# Shaping a nanobody to a Sphingobium DUF6894 protein

The surface covered by this nanobody spans strands, loops and helices of its target, a DUF6894 domain-containing protein from Sphingobium.

Target sequence: MMMPKFRFQIDDGVENDDAWLDLPDLDAARMEAARFMGDMVRDSAVSLWQAGVLQLTAMDENGLYLFEITVMSMDAPALSKTRRS

Starting nanobody: EVQLLESGGGEVQPGGSLRLSCAASGFTIGSTNMSWYRQAPGKQREWVSTIKKDGTTKYAESVKGRFTISRDNAKNTLYLQMSSLRAEDTAVYYCAKRTKLELVLSLGLPRYYWGQGTLVTVKP

Here is the predicted structure of the unmutated complex.
Amino acid sequence: MMMPKFRFQIDDGVENDDAWLDLPDLDAARMEAARFMGDMVRDSAVSLWQAGVLQLTAMDENGLYLFEITVMSMDAPALSKTRRS
Amino acid sequence: EVQLLESGGGEVQPGGSLRLSCAASGFTIGSTNMSWYRQAPGKQREWVSTIKKDGTTKYAESVKGRFTISRDNAKNTLYLQMSSLRAEDTAVYYCAKRTKLELVLSLGLPRYYWGQGTLVTVKP
Repeated sequence: MMMPKFRFQIDDGVENDDAWLDLPDLDAARMEAARFMGDMVRDSAVSLWQAGVLQLTAMDENGLYLFEITVMSMDAPALSKTRRS
Repeated sequence: EVQLLESGGGEVQPGGSLRLSCAASGFTIGSTNMSWYRQAPGKQREWVSTIKKDGTTKYAESVKGRFTISRDNAKNTLYLQMSSLRAEDTAVYYCAKRTKLELVLSLGLPRYYWGQGTLVTVKP
């Protein structure tokens, strides 16, 4: 039986990258995406602070948007006089 | 196994130039995106420059016009030509190989492979 296919696309402030994965269901896709984003933050903290955002988008094999995970960084108002919006 | 070995660091006066080298083994550098990062004392590692597989280059705003990334596929070596150096360029410079997302996810490979670093000191 064919497993569902998922496409993860990530933007880390340097470049876009994507991959196709065969995972048993949406819950598996969510868990795999969360684990990967945790690893990205650990390994690429400088990218987070330079871009202010790291984002993963998940789609099915037909291109249907399923979910995204966004990690944001921002300074408190005391350290910054203005914030991006 | 993937190994990256940086060299070419040293002390230089402001306005001076240095060329850093990164000898790669365990893979062909022309087949992947390659980057330079740097880490000043007490700071987080920051991205400096990337050369993509297709030869496209990108630079952090702080180094544009002063640094040039290049590679020699025959020598399997990545370079960073640094000019107009400033005190704020003082850092350990790291060569990095970025693993394709598909391989990270499917095989559990590290997202980045790092060299040991080479120290660049720009005297005040």

Residues are numbered sequentially along each chain, not by an antibody scheme. At the start, the binder's CDR3 loop reaches from target D12 and E15, along the strand holding D17 to L21, to the helix carrying F36 and M40. CDR1 and the framework add contacts at target E15 and V14.

All structures and outcomes here are computed from the predicted binding interface, not measured. Each design is built on and compared with the baseline, the best sequence so far.

## Design 1

The swaps are K to D at position 53, in CDR2, and L to P at position 109, in CDR3. Neither original residue keeps a steady contact with the target.

What they produce is weaker predicted binding, with no reliable placement of the binder. Lost contacts do not explain this, though proline may restrict the loop, or aspartate may be repelled by the acidic target. The starting sequence remains the baseline.

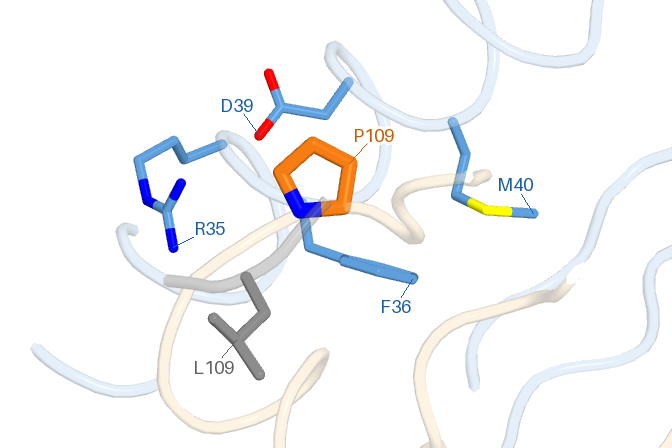
L to P at position 109, overlaid on the baseline pose, with the old side chain gray, the new one orange and target R35, F36, D39 and M40 blue. Each close-up shows one of several predicted models, with close polar atoms joined by dashes; some don't hold up in repeat predictions, and the text doesn't count them.

## Design 2

CDR3 takes L to T at position 101 and L to E at position 105. Binder L101 lies against target D17, D18, A19 and F36, with a backbone hydrogen bond to D17, while L105 covers target L21 and F36.

Given these swaps, the design is expected to fall short of the baseline. No dependable pose emerges. Polar side chains probably suit the hydrophobic surface around target F36 poorly, and both leucines stay.

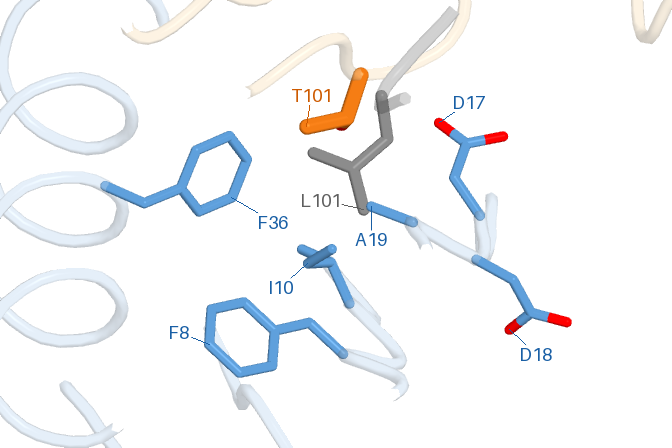
L to T at position 101, near target D17, D18, A19 and F36.

## Design 3

The swap is S to K at position 106, where the CDR3 serine has no lasting target contact.

Following it, the modelled complex is about equally stable. The lysine hydrogen-bonds to the backbone of target W20 and rests on L21, but ordering a flexible side chain may cost as much as these contacts return. The baseline stands.

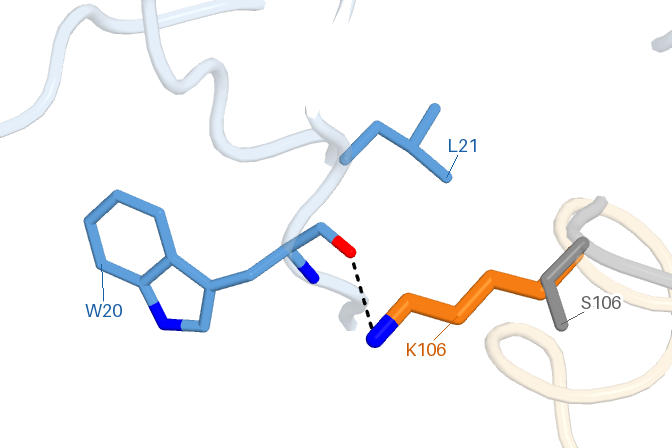
S to K at position 106, beside target W20 and L21.

## Design 4

CDR3 receives Y to V at position 112. The tyrosine only grazes target D12 and S44.

The predicted verdict is neutral. Valine brushes target S44, while binder Q44 and R45 gain contacts with target W49 and V46, respectively. The tyrosine ring seems to contribute little, but the swap is not kept.

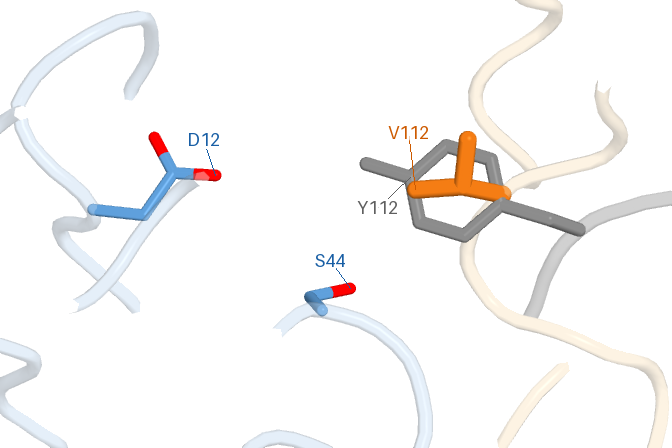
Y to V at position 112, near target D12 and S44.

## Design 5

This design pairs K to L at position 52, in CDR2, with Y to F at position 112. The lysine just reaches target E15, and the tyrosine skims target D12 and S44.

What the pair produces is tighter predicted binding, and both swaps enter the baseline. Binder L52 still only brushes target E15, but F112 settles against target S44. Binder R98 gains contact with target V14, and R111 forms a salt bridge with target E15. Shedding poorly paired polar groups may make burial easier, although neither swap can be credited alone.

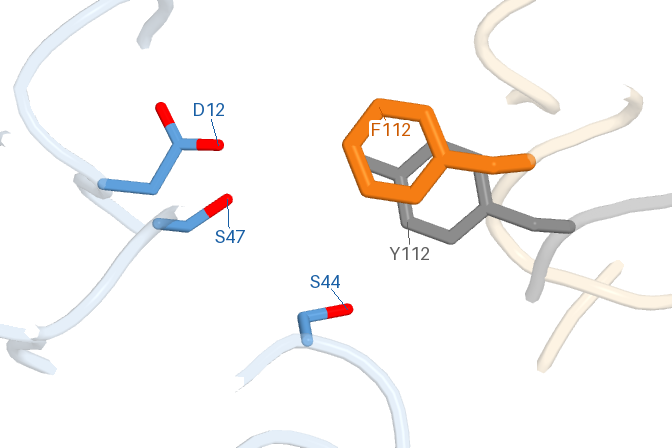
Y to F at position 112, with target D12, S44 and S47.

## Design 6

Each CDR changes: N to R at position 33, T to D at position 50 and L to Y at position 105. Binder N33 hydrogen-bonds to target E15, T50 touches target V14, and L105 covers target L21 and F36.

The design is expected to bind less well than the baseline and is set aside. In a shifted pose, binder R33 pairs with target D12, while D50 and Y105 hydrogen-bond to target Q50 and E32, respectively. Binder W47 loses its hold on target V14 and Q50, which may outweigh those additions.

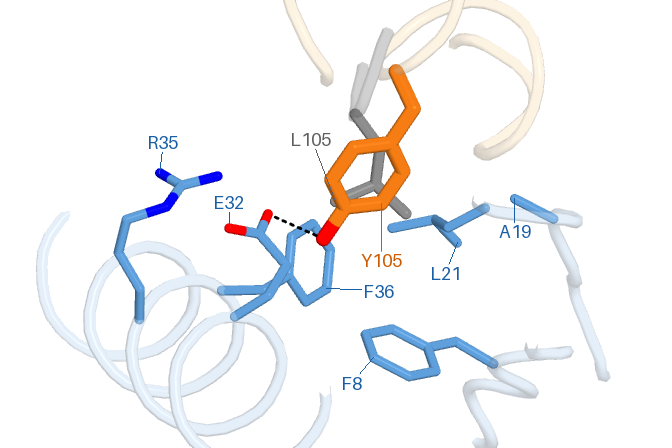
L to Y at position 105, near target L21, E32 and F36.

## Design 7

CDR3 takes E to Y at position 102, R to P at position 111 and F to I at position 112. Binder E102 touches target A19, R111 forms salt bridges with target E15 and D17 and lies on M40, and F112 meets target S44.

Following these swaps, the computed complex is far less stable, and its pose is uncertain. Proline removes the charge and may distort the loop, but its effect is not isolated. Nothing is carried forward.

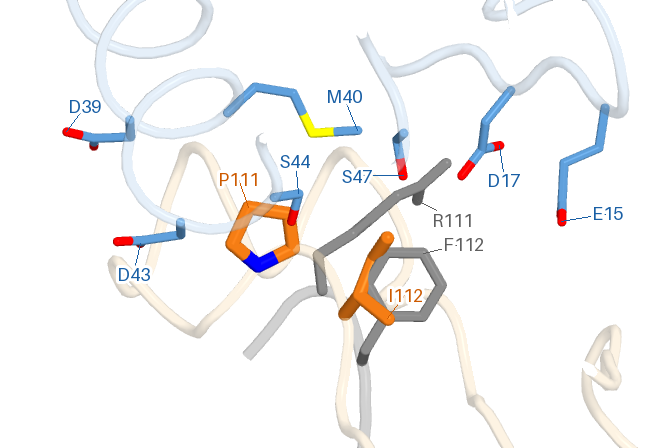
R to P at position 111 and F to I at position 112, near target E15, D17, M40 and S44.

## Design 8

The swaps are T to V at position 32, in CDR1, with T to Q at position 99 and P to R at position 110, in CDR3. Of the old residues, only T99 has even a light contact, with target D17.

The computed verdict is a loss, so the baseline holds. Contacts at these positions are essentially unchanged and do not explain the result.

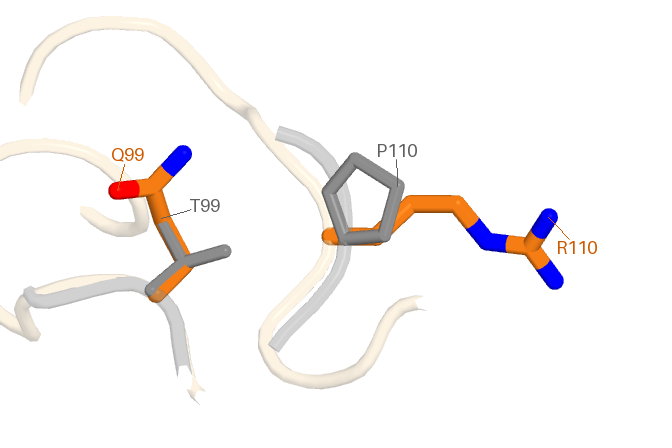
T to Q at position 99 and P to R at position 110, with no target residue close enough to draw.

## Design 9

The single swap is E to R at position 102, where the glutamate rests on target A19.

What this charge reversal produces is weaker modelled binding, and the glutamate stays. Arginine only skims target D18 and A19, although binder Y37 gains a hydrogen bond to target S47. Positive charge near an acidic surface is apparently not enough, since this arginine loosens the packing without finding a salt bridge.

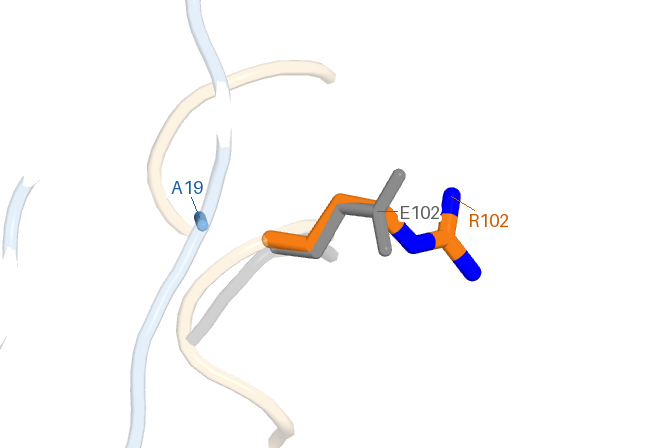
E to R at position 102, beside target A19.

## Design 10

CDR3 receives L to P at position 109, R to P at position 111 and F to Y at position 112. Binder L109 has no consistent partner, R111 engages target E15, D17 and M40, and F112 touches target S44.

Given these swaps, the design is expected to fall far short of the baseline, and it is dropped. It finds no convincing pose. With binder P110, the swaps create a run of prolines that may stiffen the loop into an unsuitable shape.

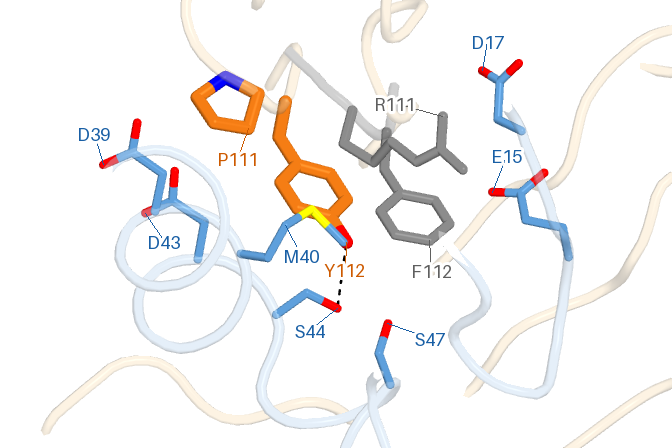
R to P at position 111 and F to Y at position 112, near target E15, D17, M40 and S44.

## Design 11

The swap is S to R at position 35, in CDR1. The short serine makes no sustained contact with the target.

Following it, the predicted complex is far more stable, and this design becomes the baseline. Binder R35 forms salt bridges with target D12 and E15 and lies against V14 and E15. The pose shifts, with binder R98 giving up target D12 and V14 and hydrogen-bonding to the backbone of target N16. Arginine probably helps because it is long enough to deliver a positive charge to this acidic loop.

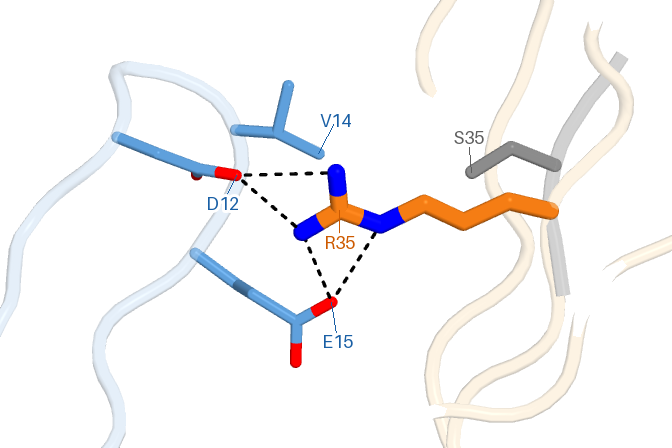
S to R at position 35, with target D12, V14 and E15.

## Design 12

The swaps are N to Y at position 33, K to V at position 58, in CDR2, and E to L at position 102. The old residues hydrogen-bond to target E15, the V14 backbone and the W20 backbone, respectively, and E102 also touches target A19.

The predicted verdict is a large loss, leaving the baseline in place. The binder cannot be positioned with confidence. Replacing these hydrogen-bonding side chains with more hydrophobic ones plausibly loosens both the loop and strand contacts.

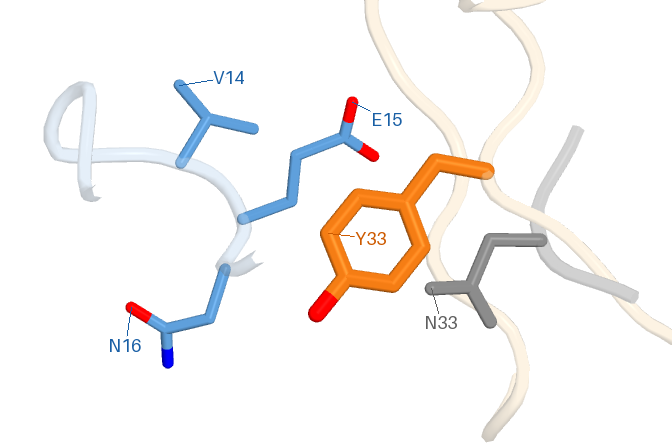
N to Y at position 33, near target V14, E15 and N16.

## Design 13

CDR3 takes T to V at position 99, V to I at position 104 and R to P at position 111. Binder T99 grazes target D17, V104 grazes target F36, and R111 now pairs with target D12 while lying on M40.

What these swaps produce is far weaker predicted binding, and none is kept. Binder V99 has no steady partner, I104 presses on target F36, and P111 meets target D39, M40 and D43. The salt bridge from position 111 disappears, as do hydrogen bonds to the backbones of target N16 and V46. Proline here is again suspect, though always accompanied by other swaps.

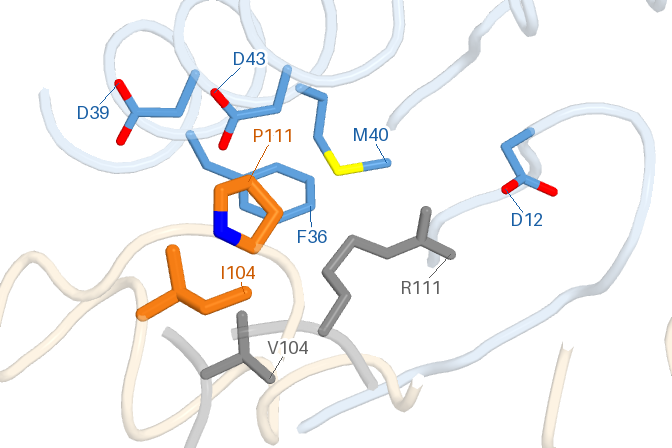
R to P at position 111 and V to I at position 104, near target D12, F36, D39 and M40.

## Design 14

The swaps are R to L at position 35, L to D at position 101 and E to F at position 102. Binder R35 bridges target D12 and E15, L101 covers target I10 and D17 to A19, and E102 holds target A19 and W20.

The design is expected to bind far less well than the baseline and is discarded. Binder L35 touches only target E15, D101 disengages, and the pose shifts so that F102 sits on target I10, F36 and M40. Lost salt bridges and a charge at a hydrophobic position probably both contribute.

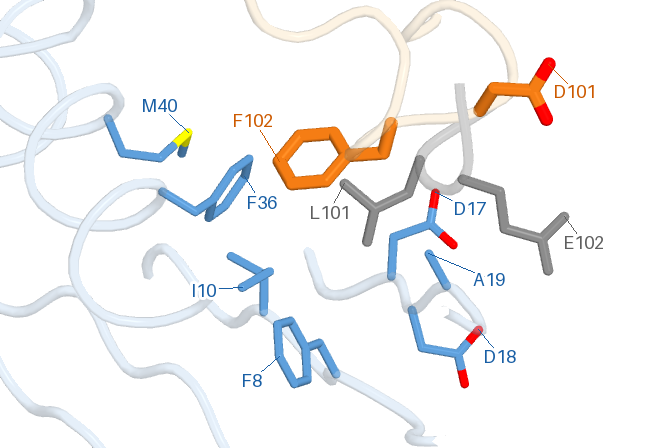
L to D at position 101 and E to F at position 102, near target I10, D17, F36 and M40.

## Design 15

CDR3 receives L to Y at position 101, S to K at position 106 and R to I at position 111. Binder L101 lies on target I10 and D17 to A19, S106 has no regular partner, and R111 engages target D12 and M40.

Following these swaps, the modelled complex is more stable, and all three join the baseline. Binder Y101 spans target I10, D17, F36 and M40, with a backbone hydrogen bond to D17. Binder K106 again meets target W20 and L21, I111 rests on target D39 and M40, and K100 gains a salt bridge with target D17.

Fuller packing between strand and helix is a plausible reason. The lysine swap was neutral alone in an earlier background, but the contributions here cannot be separated.

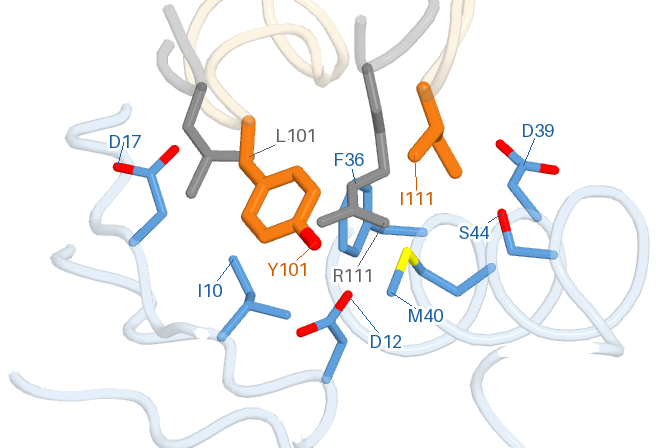
L to Y at position 101 and R to I at position 111, with target I10, D17, F36, D39 and M40.

## Design 16

The swap is R to H at position 35. The arginine forms salt bridges with target D12 and E15 and lies against V14.

The computed verdict is a large loss, so arginine stays. Histidine touches and hydrogen-bonds to target E15 but no longer engages D12. Being shorter and mostly uncharged, it probably cannot replace the ion pairs.

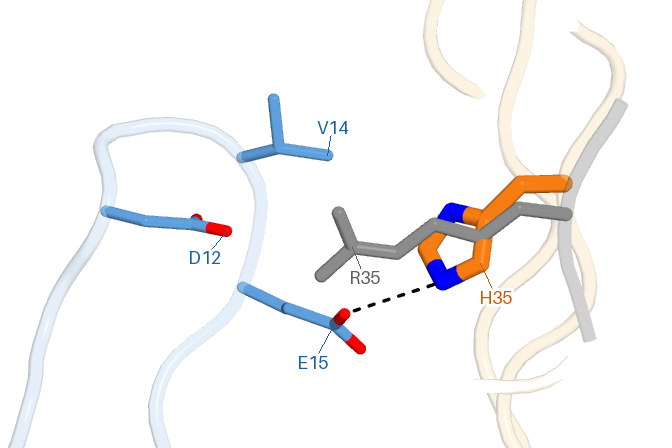
R to H at position 35, beside target D12, V14 and E15.

## Design 17

The swap is R to L at position 35, again replacing the arginine that holds target D12, V14 and E15.

What it produces is far weaker predicted binding, and the baseline is unchanged. Leucine keeps no steady target contact. Together with serine and histidine, it suggests that this position needs both reach and positive charge.

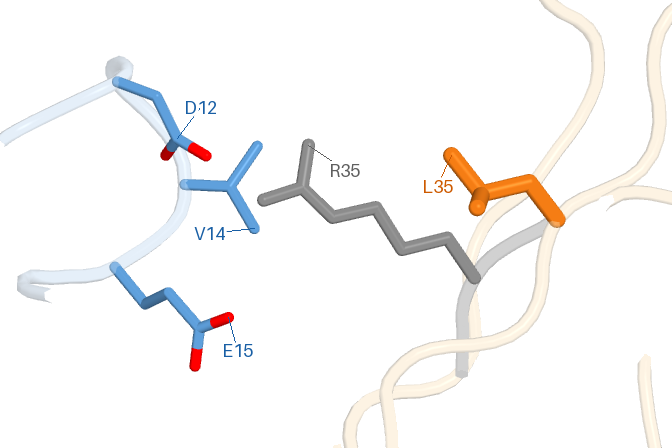
R to L at position 35, beside target D12, V14 and E15.

## Design 18

The swap is L to D at position 105, where the leucine covers target L21 and F36.

Given this swap, the design is expected to fall far below the baseline, so leucine stays. Aspartate forms a salt bridge with the target's own R35 but sits close to the like charge of target E32. Repulsion and lost hydrophobic packing likely outweigh the new ion pair.

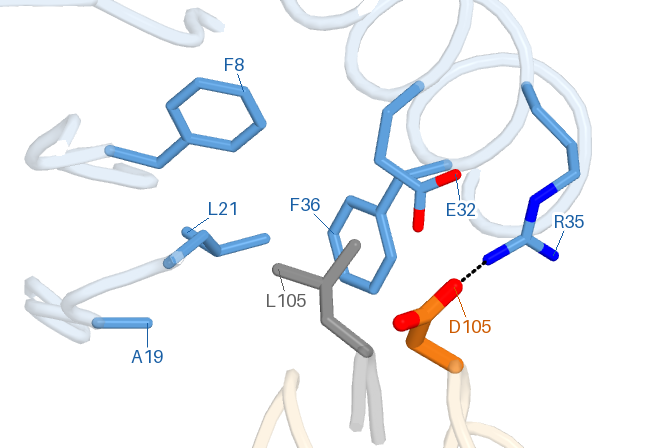
L to D at position 105, near target L21, E32, R35 and F36.

## Design 19

The swaps are L to K at position 52, Y to D at position 101 and E to I at position 102. Binder L52 now rests on target E15, Y101 spans target I10, D17, F36 and M40, and E102 holds target A19 and W20.

Following them, the predicted complex is far less stable, and none is retained. Binder K52 and D101 lack steady contacts, and the pose shifts to put I102 on target F8, L21 and F36. As in design 14, aspartate at position 101 seems poorly tolerated, although it is not tested alone.

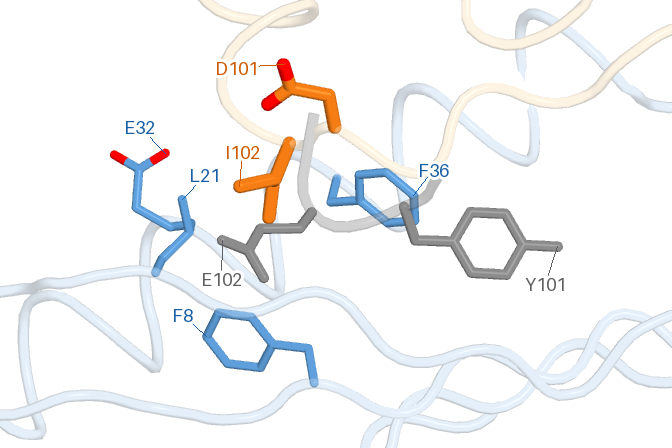
E to I at position 102 and Y to D at position 101, with the old binder overlaid on the new pose, near target F8, L21, E32 and F36.

## What this target wants from a binder

The best overall is design 15, predicted to bind far better than the start, with a confidently modelled interface. It carries S to R at position 35, K to L at 52, L to Y at 101, S to K at 106, R to I at 111 and Y to F at 112.

Final nanobody: EVQLLESGGGEVQPGGSLRLSCAASGFTIGSTNMRWYRQAPGKQREWVSTILKDGTTKYAESVKGRFTISRDNAKNTLYLQMSSLRAEDTAVYYCAKRTKYELVLKLGLPIFYWGQGTLVTVKP

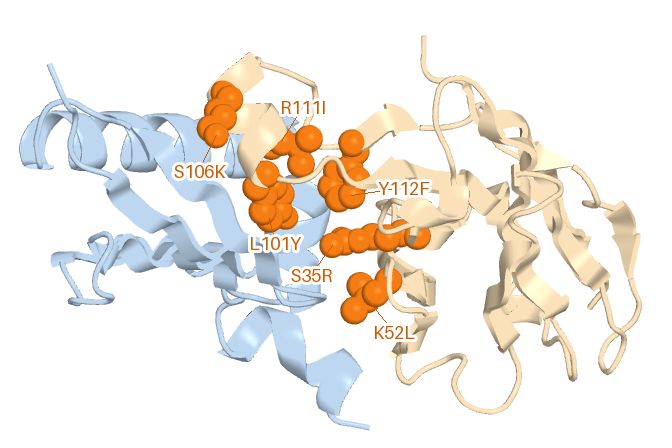
The whole final complex, with the target pale blue, the binder pale orange and side chains that differ from the start as orange spheres.

At the target's acidic loop, the predictions favor a long, positive side chain at binder position 35, where arginine pairs with target D12 and E15. Binder N33, R98 and K100 extend this polar network over target E15 and D17, while W47, T50 and K58 surround target V14.

Over target I10, L21, F36 and M40, they favor hydrophobic packing, with tyrosine at binder position 101 and leucine at 105. Position 111 accepts arginine or isoleucine against target M40, and glutamate remains the preferred residue at 102, beside the target strand. Binder L52 and F112 are favored as a pair.

The predictions argue against acidic residues at binder positions 101 and 105, against shorter or uncharged residues at 35 and, less directly, against proline at 109 or 111. An added hydrogen bond or salt bridge is not expected to help much if it costs the packing already in place.